Q: The target is Impact N-terminal domain-containing protein: MFDKIISDRGSRYAVSGGPARSRDEAGELLAELRRNRRFAKATHNTWAAILSGEAVRDDDGEAGASQIILQMLERADLTDHVVIVTRWYGGKHLGGDRFRHVVAAVRHYLAGIGR

The starting minibinder is: DEETLKRRVRRVIREYAAEAGPKARSILEGLLVLFEVEFGEGDSDEGVDSAAAREFVARFLRASSAVSEAERRRLLREAFGQ

Backbone model:
């Protein structure tokens, strides 16, 4: 878990993840994250993974963001691992910067796990 | 006066985003960001493999349900000439 990694115009970001080999295990990781009420109430818990060779992702309302996560996982050759970018909307639109923050969050996570 | 590959690719993506509905526009905005991260922000094609750049863009667009196969093919043809 890497919390409070970005703050921009009131929007705040965290990034998290963990190993998973199936959709059920990925679902357990998301459920564990959402047991924390702050994360359950986040505007977006966007995620992606490559699970036993199958790409799985959910924008959770931030259209395009899970595709960014997925392509970064593919480039890093990170499989059987879920990456979750969490955003709390701050009341101001970020435009394209919302996606720059997704990239920065995933980079931070990958560096944090030694990849 | 001649447009570099990177400048043309970004221009074509922006043109498609400008005419797109909200979801497809968001997808194309994300692609612009990821393309800049991968290939650099400048207009110089130094060190850029055109075929690799095309596959990068194609792979991203294939993952989207909001951008049709026909739109993907058209965009790639306009941006890369094929």
């Amino acid at each position: 878990m890497f919390d409070k990694i970005i703050s921009d115009r009131g929007s705040r970001y965290a990034v998290s993840g963990g190993p998973a080999r199936s959709r059920d295990e990925a679902g357990e990781l998301l459920a564990e994250l959402r047991r924390n009420r702050r994360f359950a109430k986040a505007t977006h818990n966007t995620w992606a993974a490559i699970l036993s060779g199958e790409a799985v992702r959910d924008d959770d309302g931030e259209a395009g963001a899970s595709q960014i996560i997925l392509q970064m996982l593919e480039r890093a050759d990170l499989t059987d691992h879920v990456v979750i970018v969490t955003r709390w909307y701050g009341g101001k639109h970020l435009g394209g910067d919302r996606f720059r923050h997704v990239v920065a969050a995933v980079r931070h996570y990958l560096a944090g796990i030694g990849r | 006066d001649e447009e570099t590959l990177k400048r043309r690719v970004r221009r074509v993506i922006r043109e498609y985003a400008a005419e797109a509905g909200p979801k497809a526009r968001s997808i194309l905005e994300g692609l612009l960001v990821l393309f800049e991260v991968e290939f650099g922000e400048g207009d110089s094609d130094e060190g850029v493999d055109s075929a690799a750049a095309r596959e990068f863009v194609a792979r991203f667009l294939r993952a989207s349900s909001a951008v049709s196969e026909a739109e993907r093919r058209r965009l790639l043809r306009e941006a890369f000439g094929q």

A: All structures and binding outcomes here are predictions from modelled complexes, not measurements.

Q: In the first round, is V33A expected to increase the binder's affinity for the target?

A: No, a decrease is expected. Like Val33, the binder's Ala33 sits on helix 2 against target Phe99 and Arg100, but it probably fills the space less well. Val33 stays.

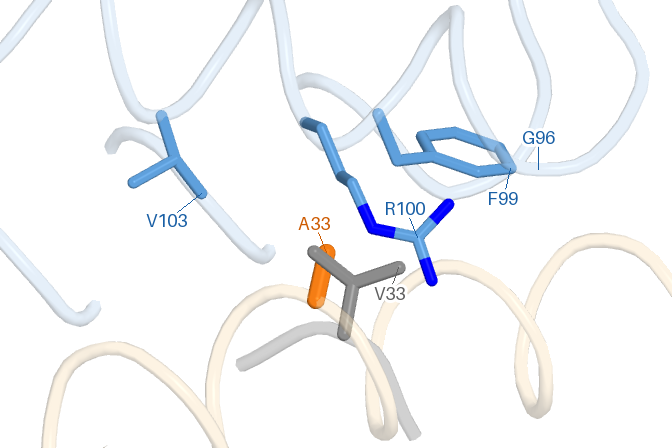
V33A beside target Phe99 and Arg100, with the old side chain gray, the new one orange and target residues blue. The close-ups each come from a single predicted structure, whose polar contacts are dashed; a bond that most other predictions lack is treated as absent in the text.

Q: True or false: A52D strengthens binding.

A: True, predicted binding improves. Ala52, on binder helix 3, has no steady target contact, whereas Asp52 forms a salt bridge with target Arg75. That charge pairing plausibly outweighs a hydrogen bond lost at binder Ser26. A52D is carried forward.

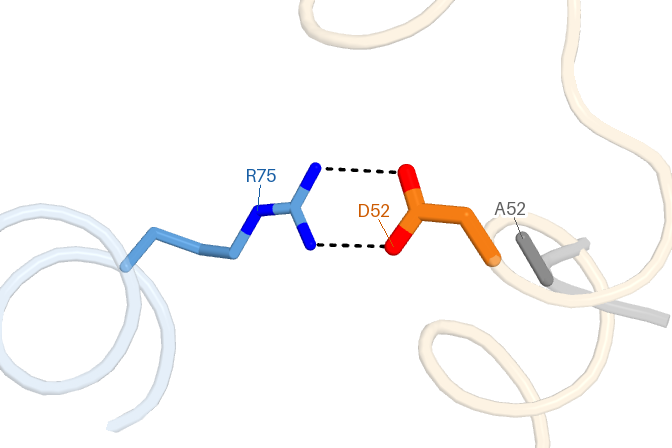
A52D beside target Arg75.

Q: Is V37Y predicted to strengthen or weaken binding?

A: It is predicted to strengthen it. Val37, on binder helix 2, rests against target Val103. Tyrosine keeps that contact and also reaches target Arg107, so its larger ring seems to cover more surface. V37Y is kept.

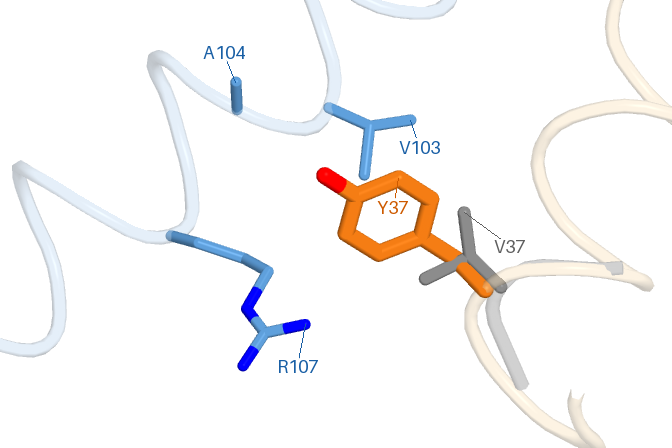
V37Y beside target Val103 and Arg107.

Q: How does L34G/E38Q/F56S affect the thermodynamic favourability of binding?

A: Computed favourability goes up. Binder Leu34 lies against target Ile68, Gln71 and Met72, and binder Phe56 against target Gln71 and Arg75; their small replacements only graze the surface. Binder Gln38 meets target Gln71, while the salt bridges from binder positions 38 and 52 to target Arg75 disappear.

Elsewhere, binder Ser26 and Ile27 gain contacts with target Ala63, and binder Val33 with target Ile68. A shift in seating may offset the losses, but this round cannot credit any single replacement. All three are carried forward.

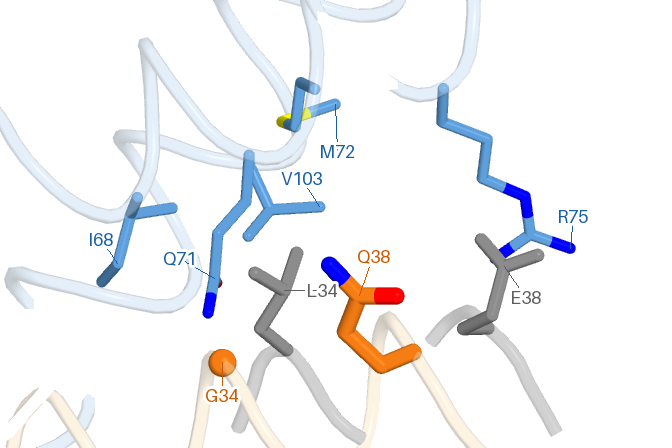
L34G and E38Q beside target Ile68, Gln71, Met72 and Arg75.

Q: Which binds more tightly, the I27S variant or the best design so far?

A: The best design so far, by a wide predicted margin. Ile27, on binder helix 2, leans on Ala63 in a target loop, which serine hardly reaches. The loop appears to favour a larger, nonpolar partner.

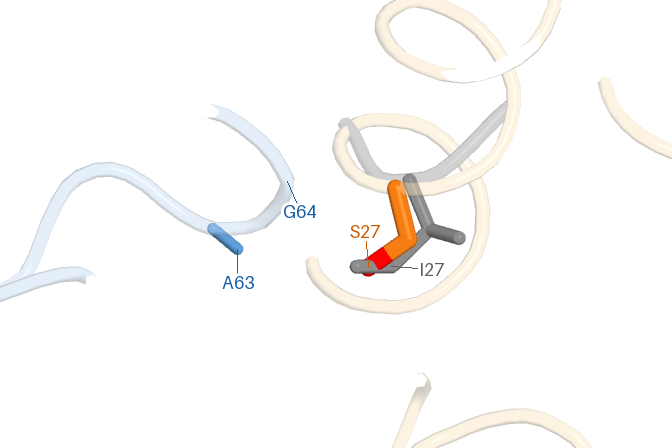
I27S beside target Ala63 and Gly64.

Q: Does Q38N make the binder less effective at binding?

A: Yes, it is predicted to be less effective. Binder Gln38 lies against target Gln71, while asparagine only brushes that residue and target Arg75. The amide is the same, so the shorter reach is the likely cause.

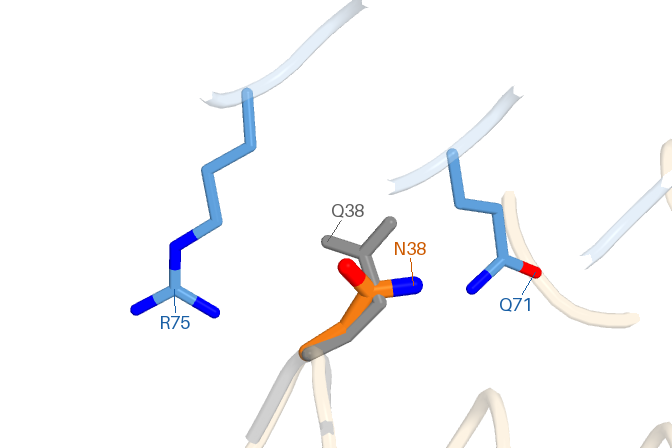
Q38N beside target Gln71 and Arg75.

Q: Is F60D expected to increase affinity?

A: No, a large decrease is expected. Phe60, on binder helix 3, covers target Gly64, Gln67, Ile68 and Gln71. The variant cannot be placed reliably, so its contacts are unknown, but a small charged group is presumably a poor substitute for a ring against this uncharged patch.

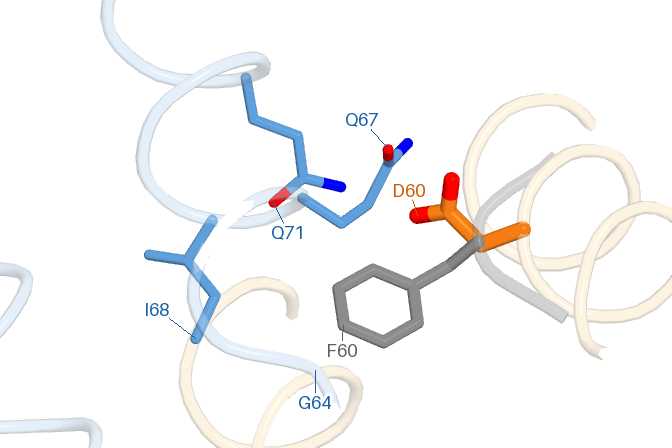
F60D laid onto the earlier design's pose, beside target Gly64, Gln67, Ile68 and Gln71.

Q: True or false: V33W strengthens binding.

A: False; predicted binding gets much weaker. Binder Val33 fits among target Ile68, Phe99 and Arg100. With tryptophan, no trustworthy arrangement of the complex emerges. As alanine also fares worse, the site probably has a narrow tolerance for size.

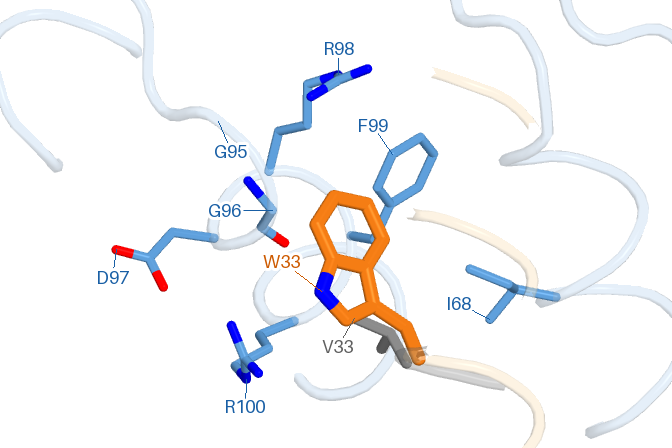
V33W laid onto the earlier design's pose, beside target Ile68, Phe99 and Arg100.

Q: Is E36D predicted to strengthen or weaken binding?

A: It is predicted to weaken it. Glu36, on binder helix 2, forms a salt bridge with target Arg100, whereas aspartate makes no lasting contact. It keeps the charge but appears too short to use it.

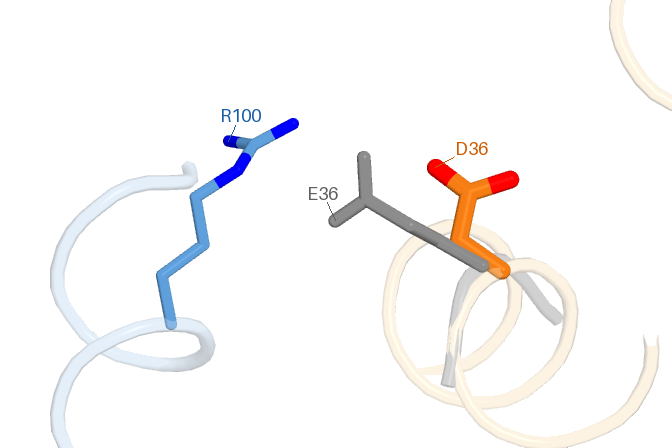
E36D beside target Arg100.

Q: How does V33A/E36R/A63S affect the favourability of binding?

A: It drops sharply in the prediction. Beforehand, binder Val33 is tucked against target Phe99, binder Glu36 pairs with target Arg100, and the binder's own Ala63 touches target Gln67 and makes a backbone hydrogen bond to target Arg57. The variant's placement is uncertain. Its Arg36 might repel target Arg100, but the blame cannot be divided among the three replacements.

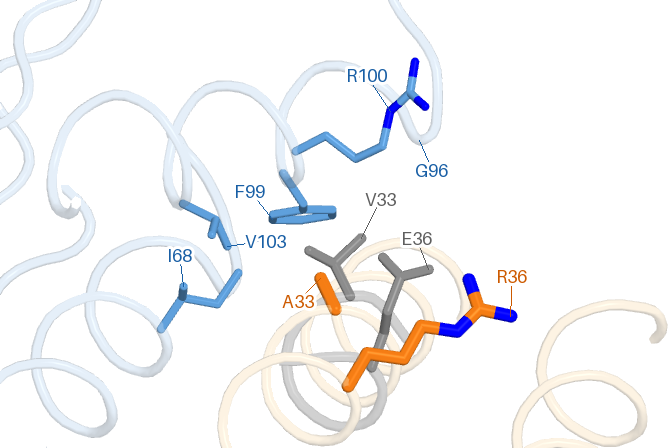
V33A and E36R beside target Ile68, Phe99 and Arg100.

Q: Compare K23E/E29L/Q38E with the best design so far: which binds more tightly?

A: The best design so far is predicted to. Binder position 23 only skims target Ala63 either way. Binder Leu29 touches target Gly96 and Phe99 but lacks Glu29's salt bridge to target Arg98. Binder position 38 trades contact with target Gln71 for a backbone hydrogen bond to target Arg75. The lost bridge is a plausible cause, though it is not isolated here.

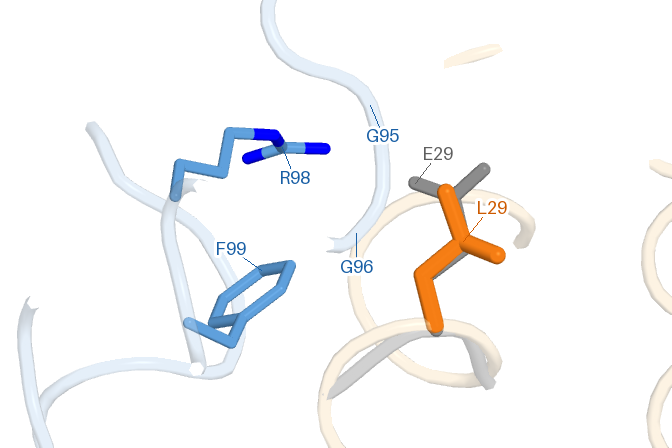
E29L beside target Gly96, Arg98 and Phe99.

Q: Does F60I render the binder less effective?

A: Yes, far less effective, as modelled. Binder Ile60 still meets target Gln67 and Gln71 but loses the phenylalanine's contacts with target Gly64 and Ile68. Being nonpolar seems insufficient without the breadth of the ring.

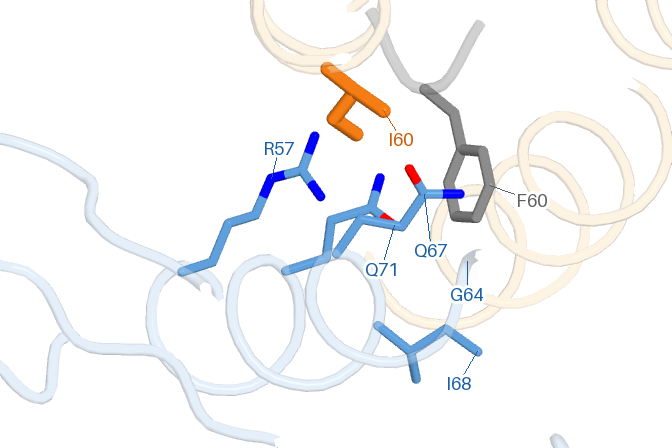
F60I beside target Gly64, Gln67, Ile68 and Gln71.

Q: Is E29V expected to raise affinity?

A: No, a large fall is expected. Valine at this position on binder helix 2 keeps the contact with target Phe99 but gives up the salt bridge to target Arg98, and binder Phe60 slips off target Gly64. Like the leucine variant, this suggests that the acidic group matters.

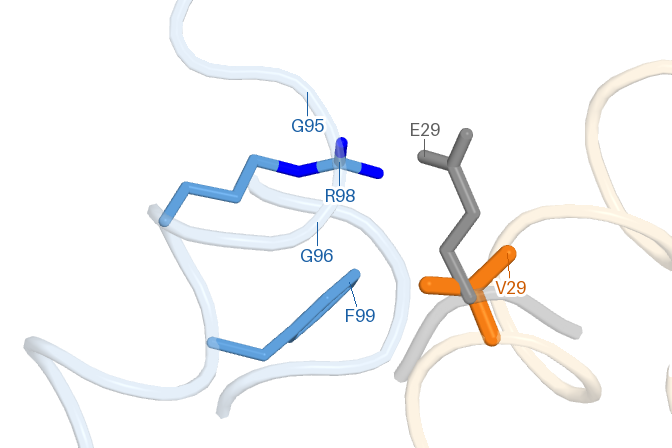
E29V beside target Arg98 and Phe99.

Q: True or false: G34L strengthens binding.

A: True, modelled binding improves. Gly34, on binder helix 2, scarcely reaches target Ile68 and Gln71, while leucine, the starting residue, settles against both and probably fills a gap. Binder Val33 loses target Ile68, but binder Tyr37 regains target Val103 and binder Asp52 again pairs with target Arg75.

G34L is kept. The earlier gain from L34G/E38Q/F56S therefore probably comes from one or both of the other replacements.

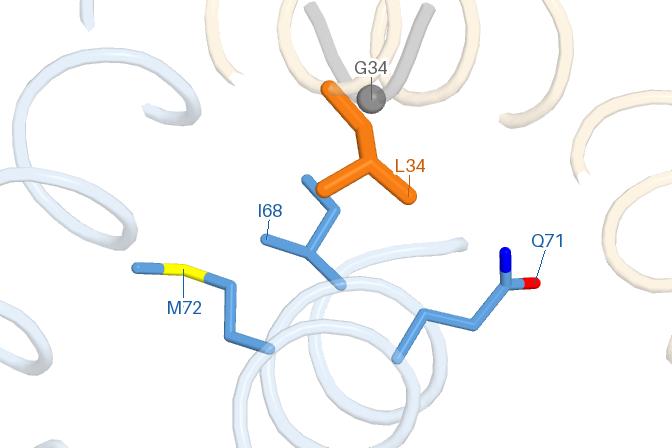
G34L beside target Ile68, Gln71 and Met72.

Q: Is G30A predicted to strengthen or weaken binding?

A: Neither; predicted binding stays about the same. Gly30, on binder helix 2, makes only glancing contact with target Ile68 and Phe99. Alanine sits against both, plus target Gly64, and the contacts do not explain why this brings no gain. Gly30 stays.

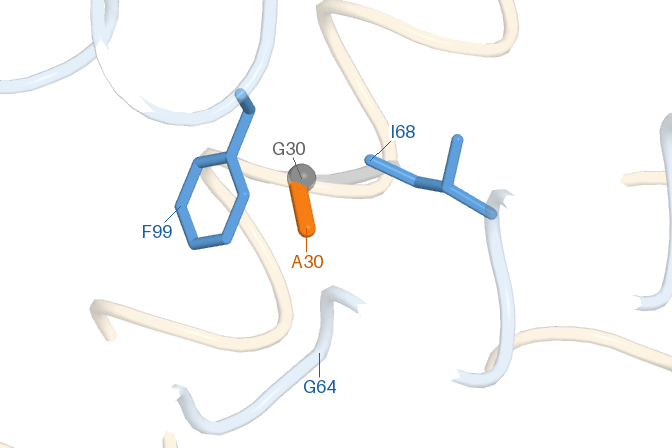
G30A beside target Gly64, Ile68 and Phe99.

Q: How is the favourability of binding affected by R59D?

A: Computed favourability goes down steeply. Arg59, on binder helix 3, forms a salt bridge with target Glu74, while aspartate merely grazes target Gln71. Reversing the charge removes the pairing and may add repulsion.

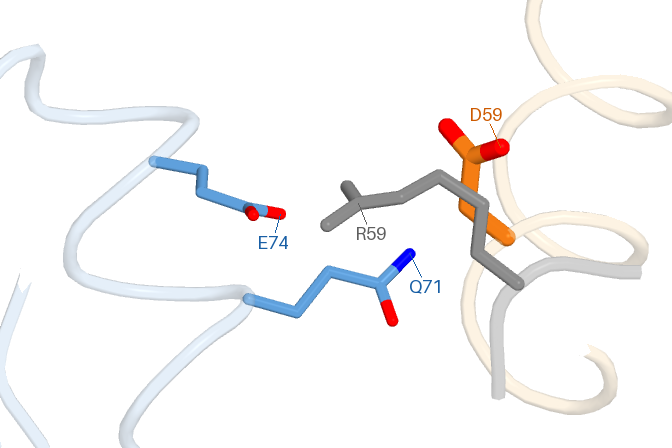
R59D beside target Gln71 and Glu74.

Q: Between the S26D variant and the best design so far, which binds more tightly?

A: The best design so far, in the prediction. Ser26, on binder helix 2, hydrogen-bonds to target Arg98 and the backbone of target Ala63. Aspartate gains a salt bridge with that arginine, but binder positions 26 and 27 both lose hold of target Ala63. A close fit to the loop seems worth more than the added charge pair.

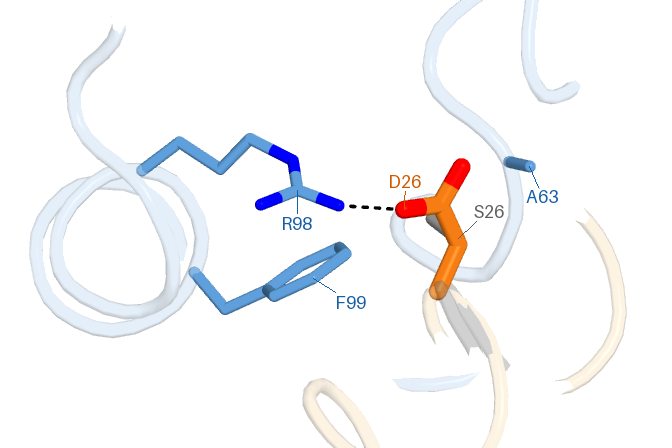
S26D beside target Ala63 and Arg98.

Q: Does V33Q make the binder less effective?

A: Yes, it is predicted to be much less effective. Binder Gln33 touches target Phe99 and Arg100 just as valine does, so the contacts alone do not explain the loss. Burying a polar amide may be costly here.

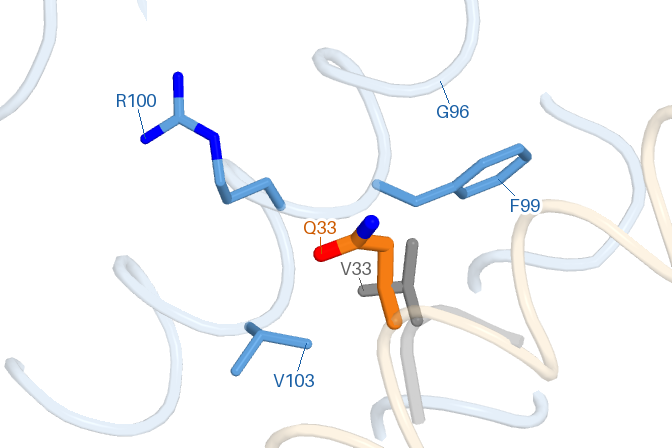
V33Q beside target Phe99 and Arg100.

Q: Is Q38W expected to increase affinity?

A: No, a decrease is expected. Binder Gln38 now rests on target Arg75, and tryptophan adds contact with target Gln71. Meanwhile, a hydrogen bond from binder Ser56 switches from target Gln71 to Arg75. The bulky ring may disturb a polar arrangement that suits glutamine.

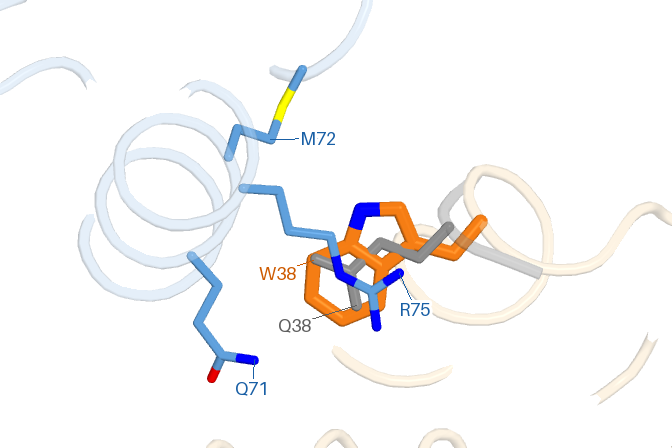
Q38W beside target Gln71, Met72 and Arg75.

Q: Which design is best overall?

A: The one carrying V37Y/E38Q/A52D/F56S, which is predicted to bind far better than the start: DEETLKRRVRRVIREYAAEAGPKARSILEGLLVLFEYQFGEGDSDEGVDSADARESVARFLRASSAVSEAERRRLLREAFGQ

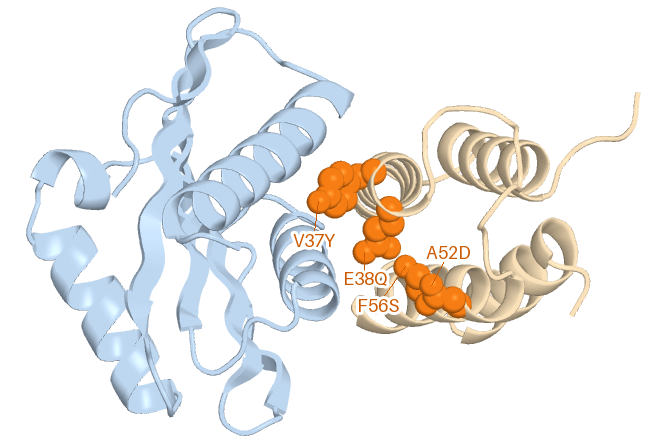
The final complex, with the target pale blue, the binder pale orange and side chains that differ from the start as orange spheres.

Q: What does this target want from a binder?

A: The predictions favour a closely fitted nonpolar core on binder helices 2 and 3. The binder's Val33 meets target Phe99, its Leu34 and broad Phe60 ring cover target Ile68 and Gln71, and its Tyr37 spans target Met72, Val103 and Arg107. At the target's Ala63 loop, they favour the binder's small, hydrogen-bonding Ser26 beside nonpolar Ile27.

Around that core, they favour complementary charges: binder Glu29, Asp52 and Arg59 opposite target Arg98, Arg75 and Glu74, respectively. Glutamine suits binder position 38 better than asparagine or tryptophan. Glutamate is preferred to aspartate at binder position 36, although its salt bridge is not among the final contacts.

The changes to avoid in the binder, by these predictions, are shrinking Ile27, Leu34 or Phe60, putting a smaller, much bulkier or polar residue in place of Val33, making Ser26 acidic, removing the charge of Glu29 and reversing that of Arg59.